Researcher: The target is a Rieske [2Fe-2S] domain-containing protein from the Terrabacteria group, possibly just one domain of it. The binder is a 68-residue minibinder.

Target sequence: MGKHIIGPVGQFSDGTVKIVDLEGKSVGIVCTGGKFYALRNLCPHQGGPACGGIFPTLKAAIQANGRIVEYNDYEEPVVSCPWHGWEFDVKTGECLADRTRRIAVYDATIENDSVIVTIP

Starting binder: GVALDLPDGTEVRVVVQDRRGRQRSYVLEVARRPRGTLRFDGETIELDLDRAERLDDRGDRPTFLVRQ

Co-folded model of the target and the binder:
């Protein structure tokens, strides 16, 4: 089990992902909603970069004429692998389309104004 | 809808998958007849939640798969 100092909180922008190598693992450090999450950057589908980007949840509304109108919900971000569009819950690492698949989630905390990630 | 057995206003997740296996999801509210069309990768995909495959949804939203 290793604690890793990622960097000062103030160096991260909300709505961003920083990819770091911790103990030989590619890890996405997600900053959103004033909180930090750490997820394994390895997609269970075919090994792509699972934390390739952070995106709002895409919501849709059906208009009276039957058209579906899309809009973004920035309060529900997801991470997505760009290879095939697999999306993962930032809190649990679960694939949103198949909850039997997940990416590893690591503890991410703030200590003395620094982001700390613990790898078991 | 009746086939969905879900109250109106329930949010569901719809996973749209093209023939190449690329996918994207949408969150939408259940309506009495949740039908429409989506545009994905330049393709039109017909959405009919009464006929869509319901996936195992241990998450907070029922999830459906719509394939091209």
């Amino acid at each position: 089990m290793g604690k890793h100092i990622i960097g000062p909180v103030g160096q991260f922008s909300d709505g961003t992902v920083k990819i770091v190598d911790l103990e030989g693992k590619s890890v996405g450090i997600v900053c959103t909603g004033g909180k930090f999450y750490a997820l394994r950057n390895l997609c269970p589908h075919q090994g792509g970069p699972a934390c390739g980007g952070i995106f709002p949840t895409l919501k849709a509304a059906i208009q009276a004429n039957g058209r579906i109108v899309e809009y973004n919900d920035y309060e529900e971000p997801v991470v997505s692998c760009p290879w095939h569009g697999w999306e993962f819950d930032v809190k649990t690492g679960e694939c949103l389309a198949d909850r039997t698949r997940r990416i590893a989630v690591y503890d991410a905390t703030i200590e003395n104004d620094s982001v700390i990630v613990t790898i078991p | 809808g009746v086939a969905l057995d879900l109250p109106d206003g329930t949010e569901v997740r719809v996973v749209v998958q093209d023939r190449r296996g690329r996918q994207r999801s949408y969150v939408l509210e259940v309506a009495r007849r949740p039908r429409g069309t989506l545009r994905f990768d330049g393709e039109t995909i017909e959405l009919d939640l009464d006929r869509a495959e319901r996936l195992d949804d241990r998450g907070d939203r029922p999830t459906f798969l719509v394939r091209q």

Where is the site?

Modeller: It covers target strand residues within T57 to E70 and G85 to E87, plus loop residues including H84 and E94 to R99. The structures are computed, and every effect described comes from how a prediction rates the interface, with nothing measured.

Researcher: The first step combines Q23M, R58E and R61Y. What do the original residues touch?

Modeller: Binder Q23, in strand 2, makes a backbone hydrogen bond with target H84 and rests against W86. In a binder loop, R58 hydrogen bonds to the backbone of target R99, while R61 forms a salt bridge with target E76 near the like-charged K59. The variant scores far below the parent sequence, meaning the best design so far. It has no reliable placement on the target, and the three substitutions cannot be judged separately here.

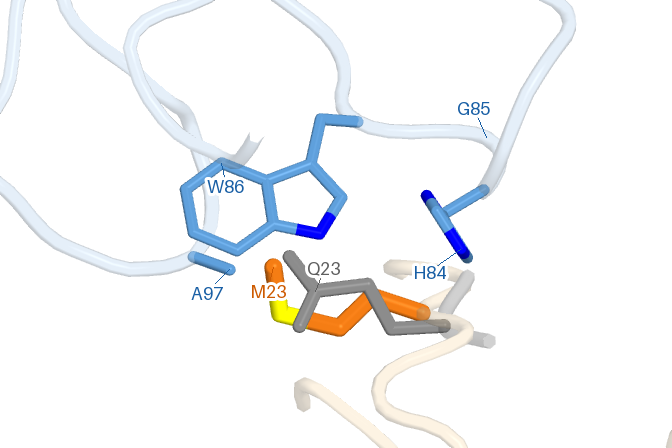
Q23M is shown with target H84, G85, W86 and A97, with the old side chain gray, the new one orange and target residues blue. Here and below, any dashes link polar atoms that lie close in one sampled model; the text goes by what most predictions agree on, which may be fewer bonds.

Researcher: What about R39E, in binder strand 3?

Modeller: R39 only grazes target E70. The ranking is essentially unchanged, so the parent sequence stays. Glutamate grazes E70 too, and binder Q23 loses its contact with target W86. The position is probably too peripheral for its charge to matter much.

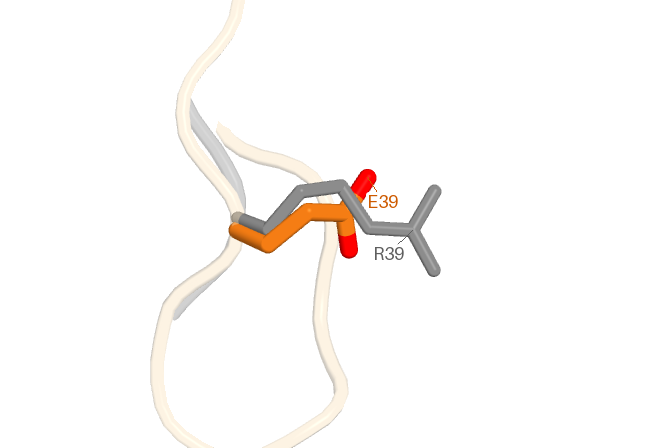
R39E is shown, with no target residue near enough to draw.

Researcher: And R61Y by itself?

Modeller: This removes the arginine that pairs with target E76 beside K59. It comes out behind in the prediction, with an uncertain binding pose. Tyrosine cannot form a salt bridge, which may cost more than it gains by easing repulsion from K59.

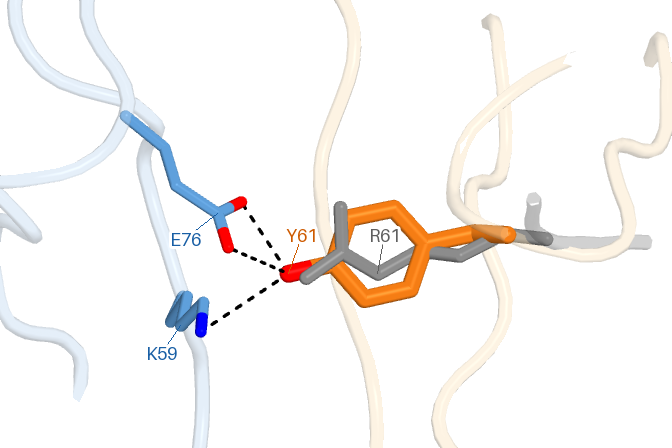
R61Y is shown with target K59 and E76.

Researcher: How does Q23E fare?

Modeller: The glutamine lies against target W86 and bonds through its backbone to H84. The variant is predicted to bind far more weakly, and no dependable pose emerges. Glutamate has nearly the same shape, so the likely problem is charge, which is costly to shield from water beside an aromatic ring.

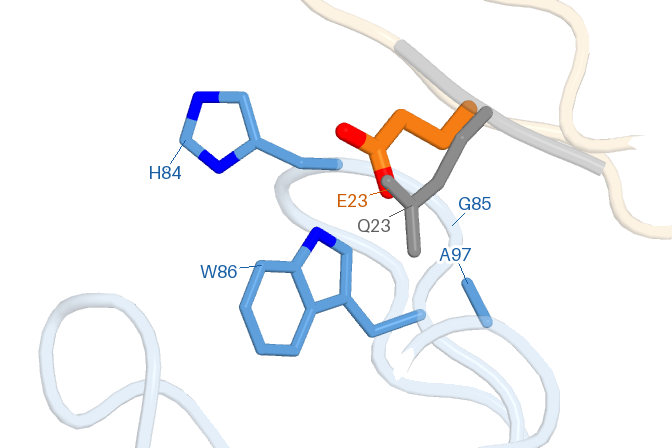
Q23E is shown with target H84, G85, W86 and A97.

Researcher: What happens with R13L, in binder strand 1?

Modeller: R13 leans on target L96, close to the positive R99. The variant scores level with the parent sequence and is not kept. Leucine contacts target L96 and A97, but among other shifts, binder Y26 loses its hydrogen bond to target E70 and binder L47 leaves target I68. Gains and losses may cancel.

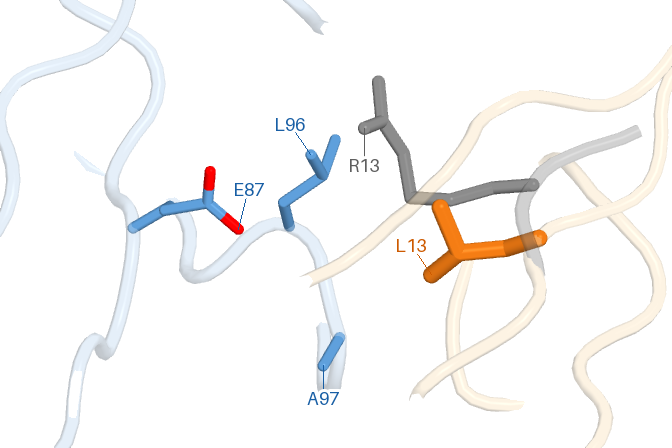
R13L is shown with target E87, L96 and A97.

Researcher: Next come R22F, R24H and R39E together.

Modeller: Binder R22 brushes target W83 and H84, R24 lies against target L58, and R39 skims target E70. This combination ranks lower and cannot be placed with confidence. R39E alone is neutral, so suspicion falls on the two strand 2 substitutions, without singling out either.

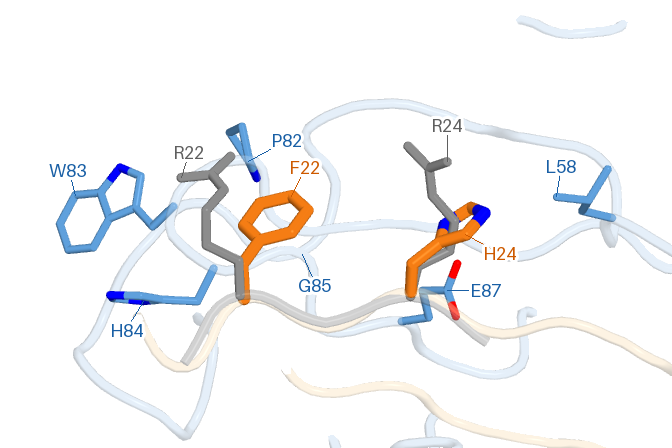
R22F and R24H are shown with target L58, P82, W83, H84, G85 and E87.

Researcher: What does P34R do?

Modeller: P34 sits in a binder loop, in marginal contact with target I62. The substitution comes out ahead in the prediction and enters the parent sequence. The new arginine hardly reaches I62 either, but its neighbour R33 now settles against I62 and hydrogen bonds to the backbone of target A64. Removing proline's rigid ring may let the loop fit better.

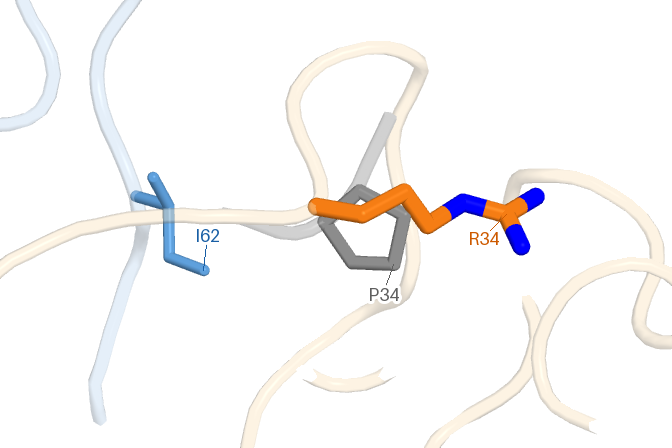
P34R is shown with target I62.

Researcher: On that background, how about Q23R?

Modeller: Here Q23 has just its backbone bond to target H84. Arginine scores below it. Yet it keeps that bond, touches target W86 and A97, and hydrogen bonds to the A97 backbone, so the contacts do not explain the drop. Taken with Q23E, this suggests the position suits neither charge.

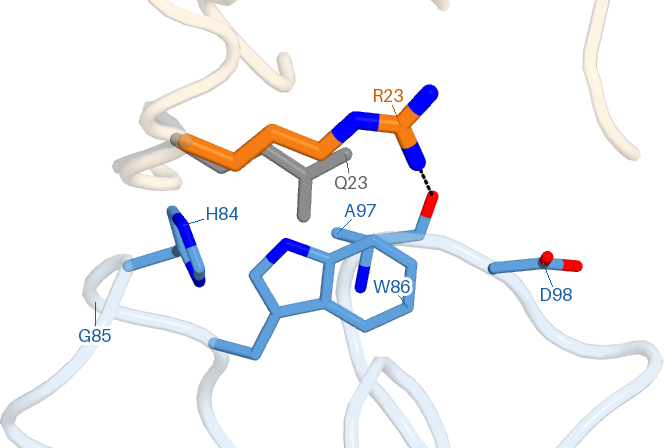
Q23R is shown with target H84, G85, W86, A97 and D98.

Researcher: And V27Y, in binder strand 2?

Modeller: V27 nestles against target T57 and K59, and its backbone pairs with L58 and A60. The tyrosine variant ranks far lower, with no trustworthy pose. Valine is compact and favors strands, whereas a large ring probably crowds the place where the two backbones meet.

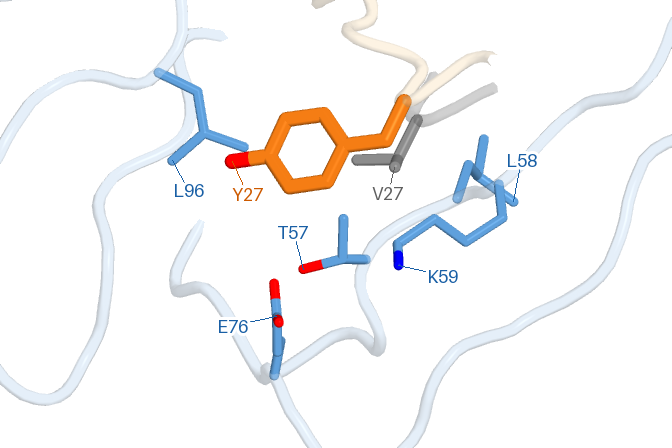
V27Y is shown with target T57, L58, K59, E76 and L96.

Researcher: What about R22D?

Modeller: Binder R22 has only a glancing contact with target W83 and H84. The prediction is much the same, and the parent sequence stands. Aspartate touches them just as lightly, which suggests that this side chain contributes little.

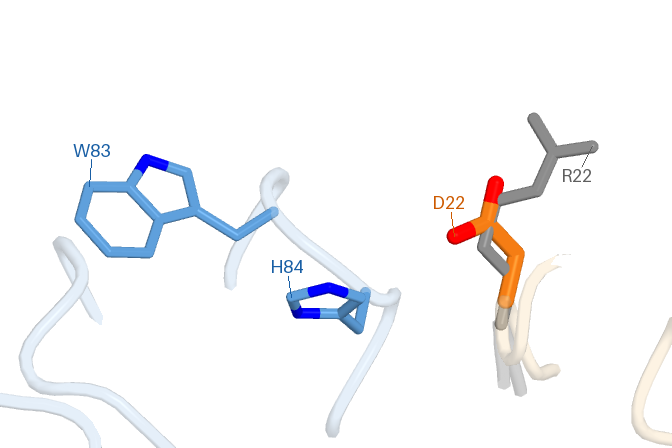
R22D is shown with target W83 and H84.

Researcher: E11R also reverses a charge, this time in binder strand 1.

Modeller: E11 forms a salt bridge with target K59. The variant falls far behind in the prediction, and its position on the target is unresolved. Arginine would put a positive charge next to the lysine, presumably turning attraction into repulsion.

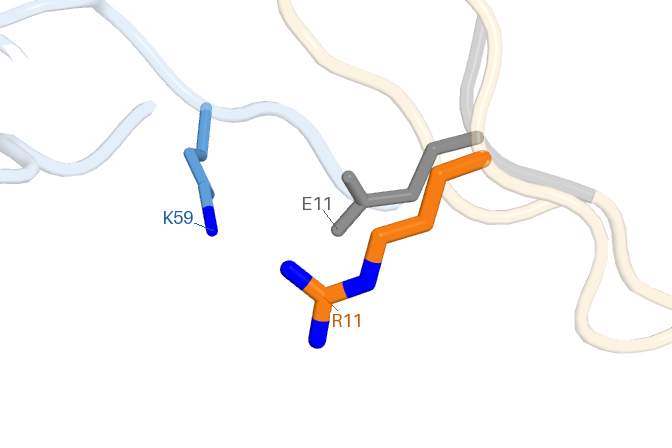
E11R is shown with target K59.

Researcher: How does E29W compare?

Modeller: E29, in binder strand 2, only just reaches target A60. With tryptophan, the design is predicted to bind much more weakly and has no convincing pose. So light a contact does not explain this. The bulky ring might disrupt the neighbouring strand pairing, or the glutamate might matter to the binder's own fold.

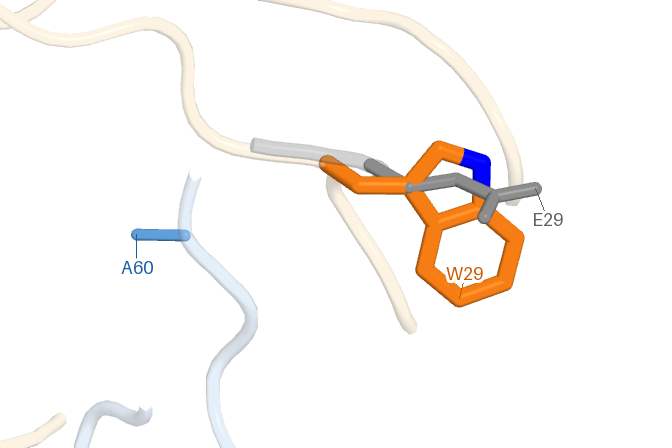
E29W is shown with target A60.

Researcher: What about S25V, on the same strand?

Modeller: S25 hydrogen bonds to target E87 through both side chain and backbone. Valine ranks higher and is carried forward. It gives up the side-chain bond, keeps the backbone one and sits against target L96 and A97. Binder R13 also gains a salt bridge with target E94 and a hydrogen bond to the L96 backbone. A strand-favoring, nonpolar residue seems to suit this hydrophobic patch better than a hydroxyl does.

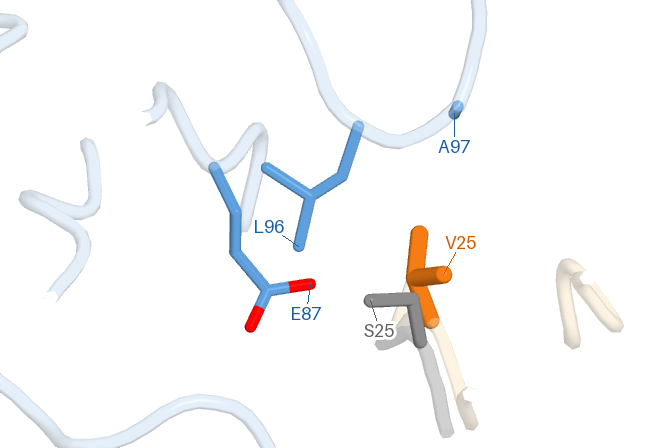
S25V is shown with target E87, L96 and A97.

Researcher: And G21D?

Modeller: Binder G21 lies at the fringe, scarcely meeting target H84. The variant scores about even and is not adopted. Aspartate remains marginal to H84, and a new backbone bond between binder E29 and target A60 brings no evident benefit.

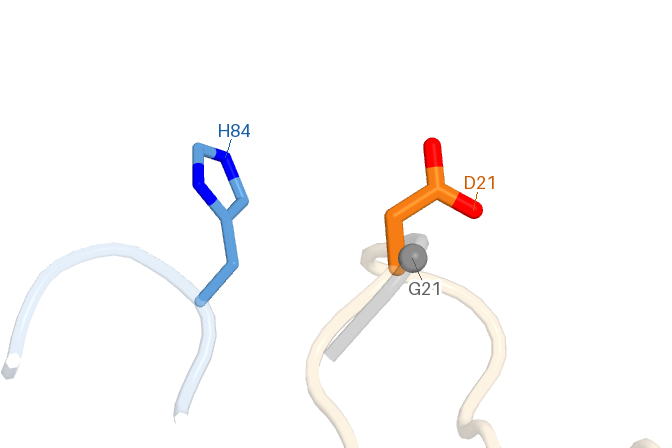
G21D is shown with target H84.

Researcher: How does R13Y do in the current parent sequence?

Modeller: R13 now bridges to target E94, hydrogen bonds to the L96 backbone and lies against L96. Tyrosine comes out behind in the prediction. It retains only the nonpolar contact with L96, so the lost polar bonds are the likely cause. That fits the neutral R13L result, from a parent sequence in which arginine lacks those bonds.

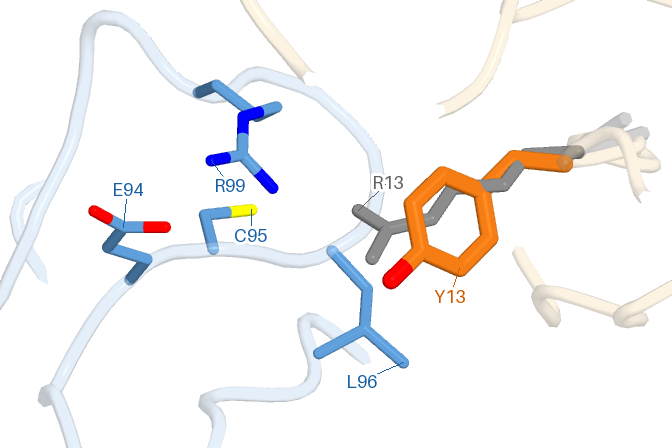
R13Y is shown with target E94, C95, L96 and R99.

Researcher: What about L28I, R35S and L47I together?

Modeller: Binder L28, in strand 2, contacts target A60, A61 and I62. R35, in strand 3, skims target I62 and G66, and L47, in strand 4, rests on target I68. The variant is predicted to bind more tightly, and all three join the parent sequence. I28 keeps A60 and I62 but loses A61, S35 stays marginal, and I47 still meets I68. The contacts offer no clear explanation. Isoleucine's preference for strands may help, but no single substitution can take the credit.

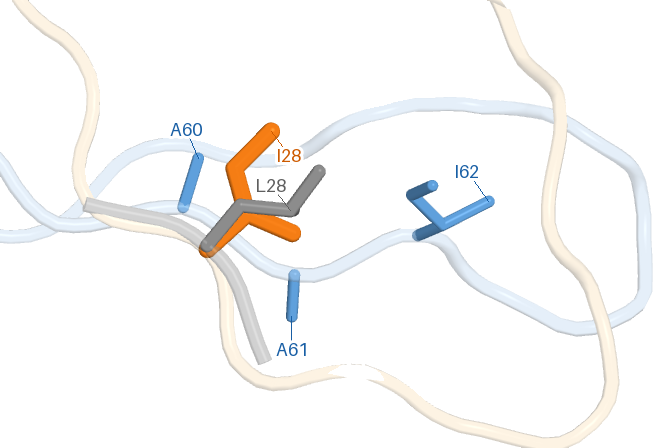
L28I is shown with target A60, A61 and I62.

Researcher: And V2P, D5N and R39E?

Modeller: Binder loop residues V2 and D5 have no lasting target contact, and R39 grazes target E70. The variant scores below the parent sequence and is dropped. The new residues are equally peripheral, but binder D60 loses a salt bridge with target R99, and binder R13 and R61 lie near like charges. The effect looks indirect and cannot be assigned to one substitution.

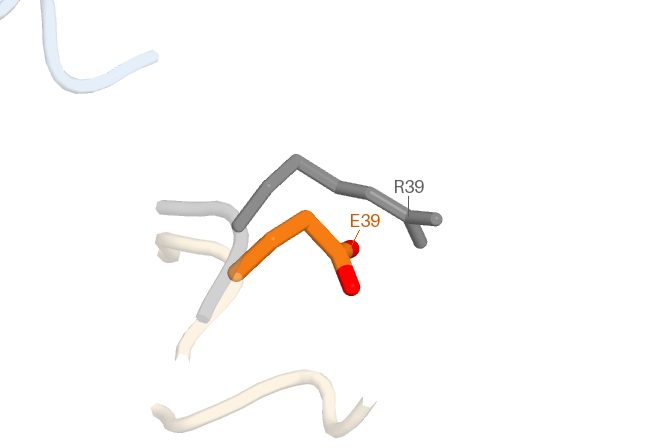
R39E is shown without target residues, since none lies close enough.

Researcher: Which design is best overall?

Modeller: The one carrying S25V, L28I, P34R, R35S and L47I. It ranks far above the start, with a confidently predicted interface.

Final binder: GVALDLPDGTEVRVVVQDRRGRQRVYVIEVARRRSGTLRFDGETIEIDLDRAERLDDRGDRPTFLVRQ

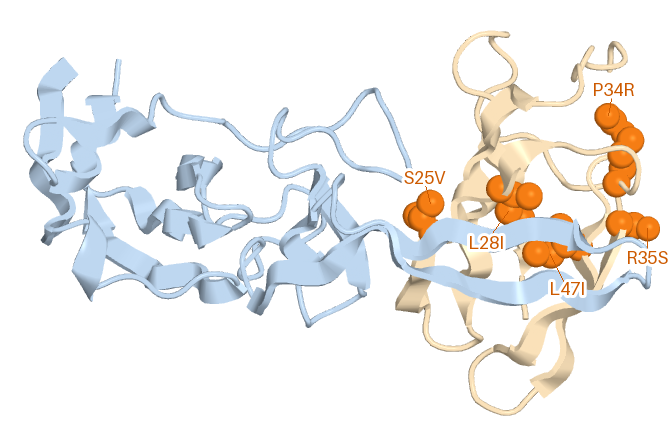
The final complex is shown with the target pale blue, the binder pale orange and side chains that differ from the start as orange spheres.

Researcher: So what does this target want from a binder?

Modeller: The predictions favor backbone pairing lined with compact nonpolar side chains. Binder V27 pairs with target L58 and A60, Q23 with H84, and T37 with G66 and I68. Binder V25 covers target L96 and A97, I28 meets A60 and I62, and L38 and I47 meet I68. Position 23 does best as neutral glutamine beside target W86, and a loop without proline at 34 appears to help binder R33 reach target I62 and A64.

Around that core, they favor complementary charges: binder E11 with target K59, and binder R13 and R61 with target E94. Binder D56 and D60 also pair with target R99, though neither is varied. They disfavor large aromatics at binder positions 27 and 29, either charge at 23, a positive charge at 11, and tyrosine in place of R13 or R61. Fringe positions 21, 22 and 39 each tolerate an acidic residue on its own, with no predicted gain.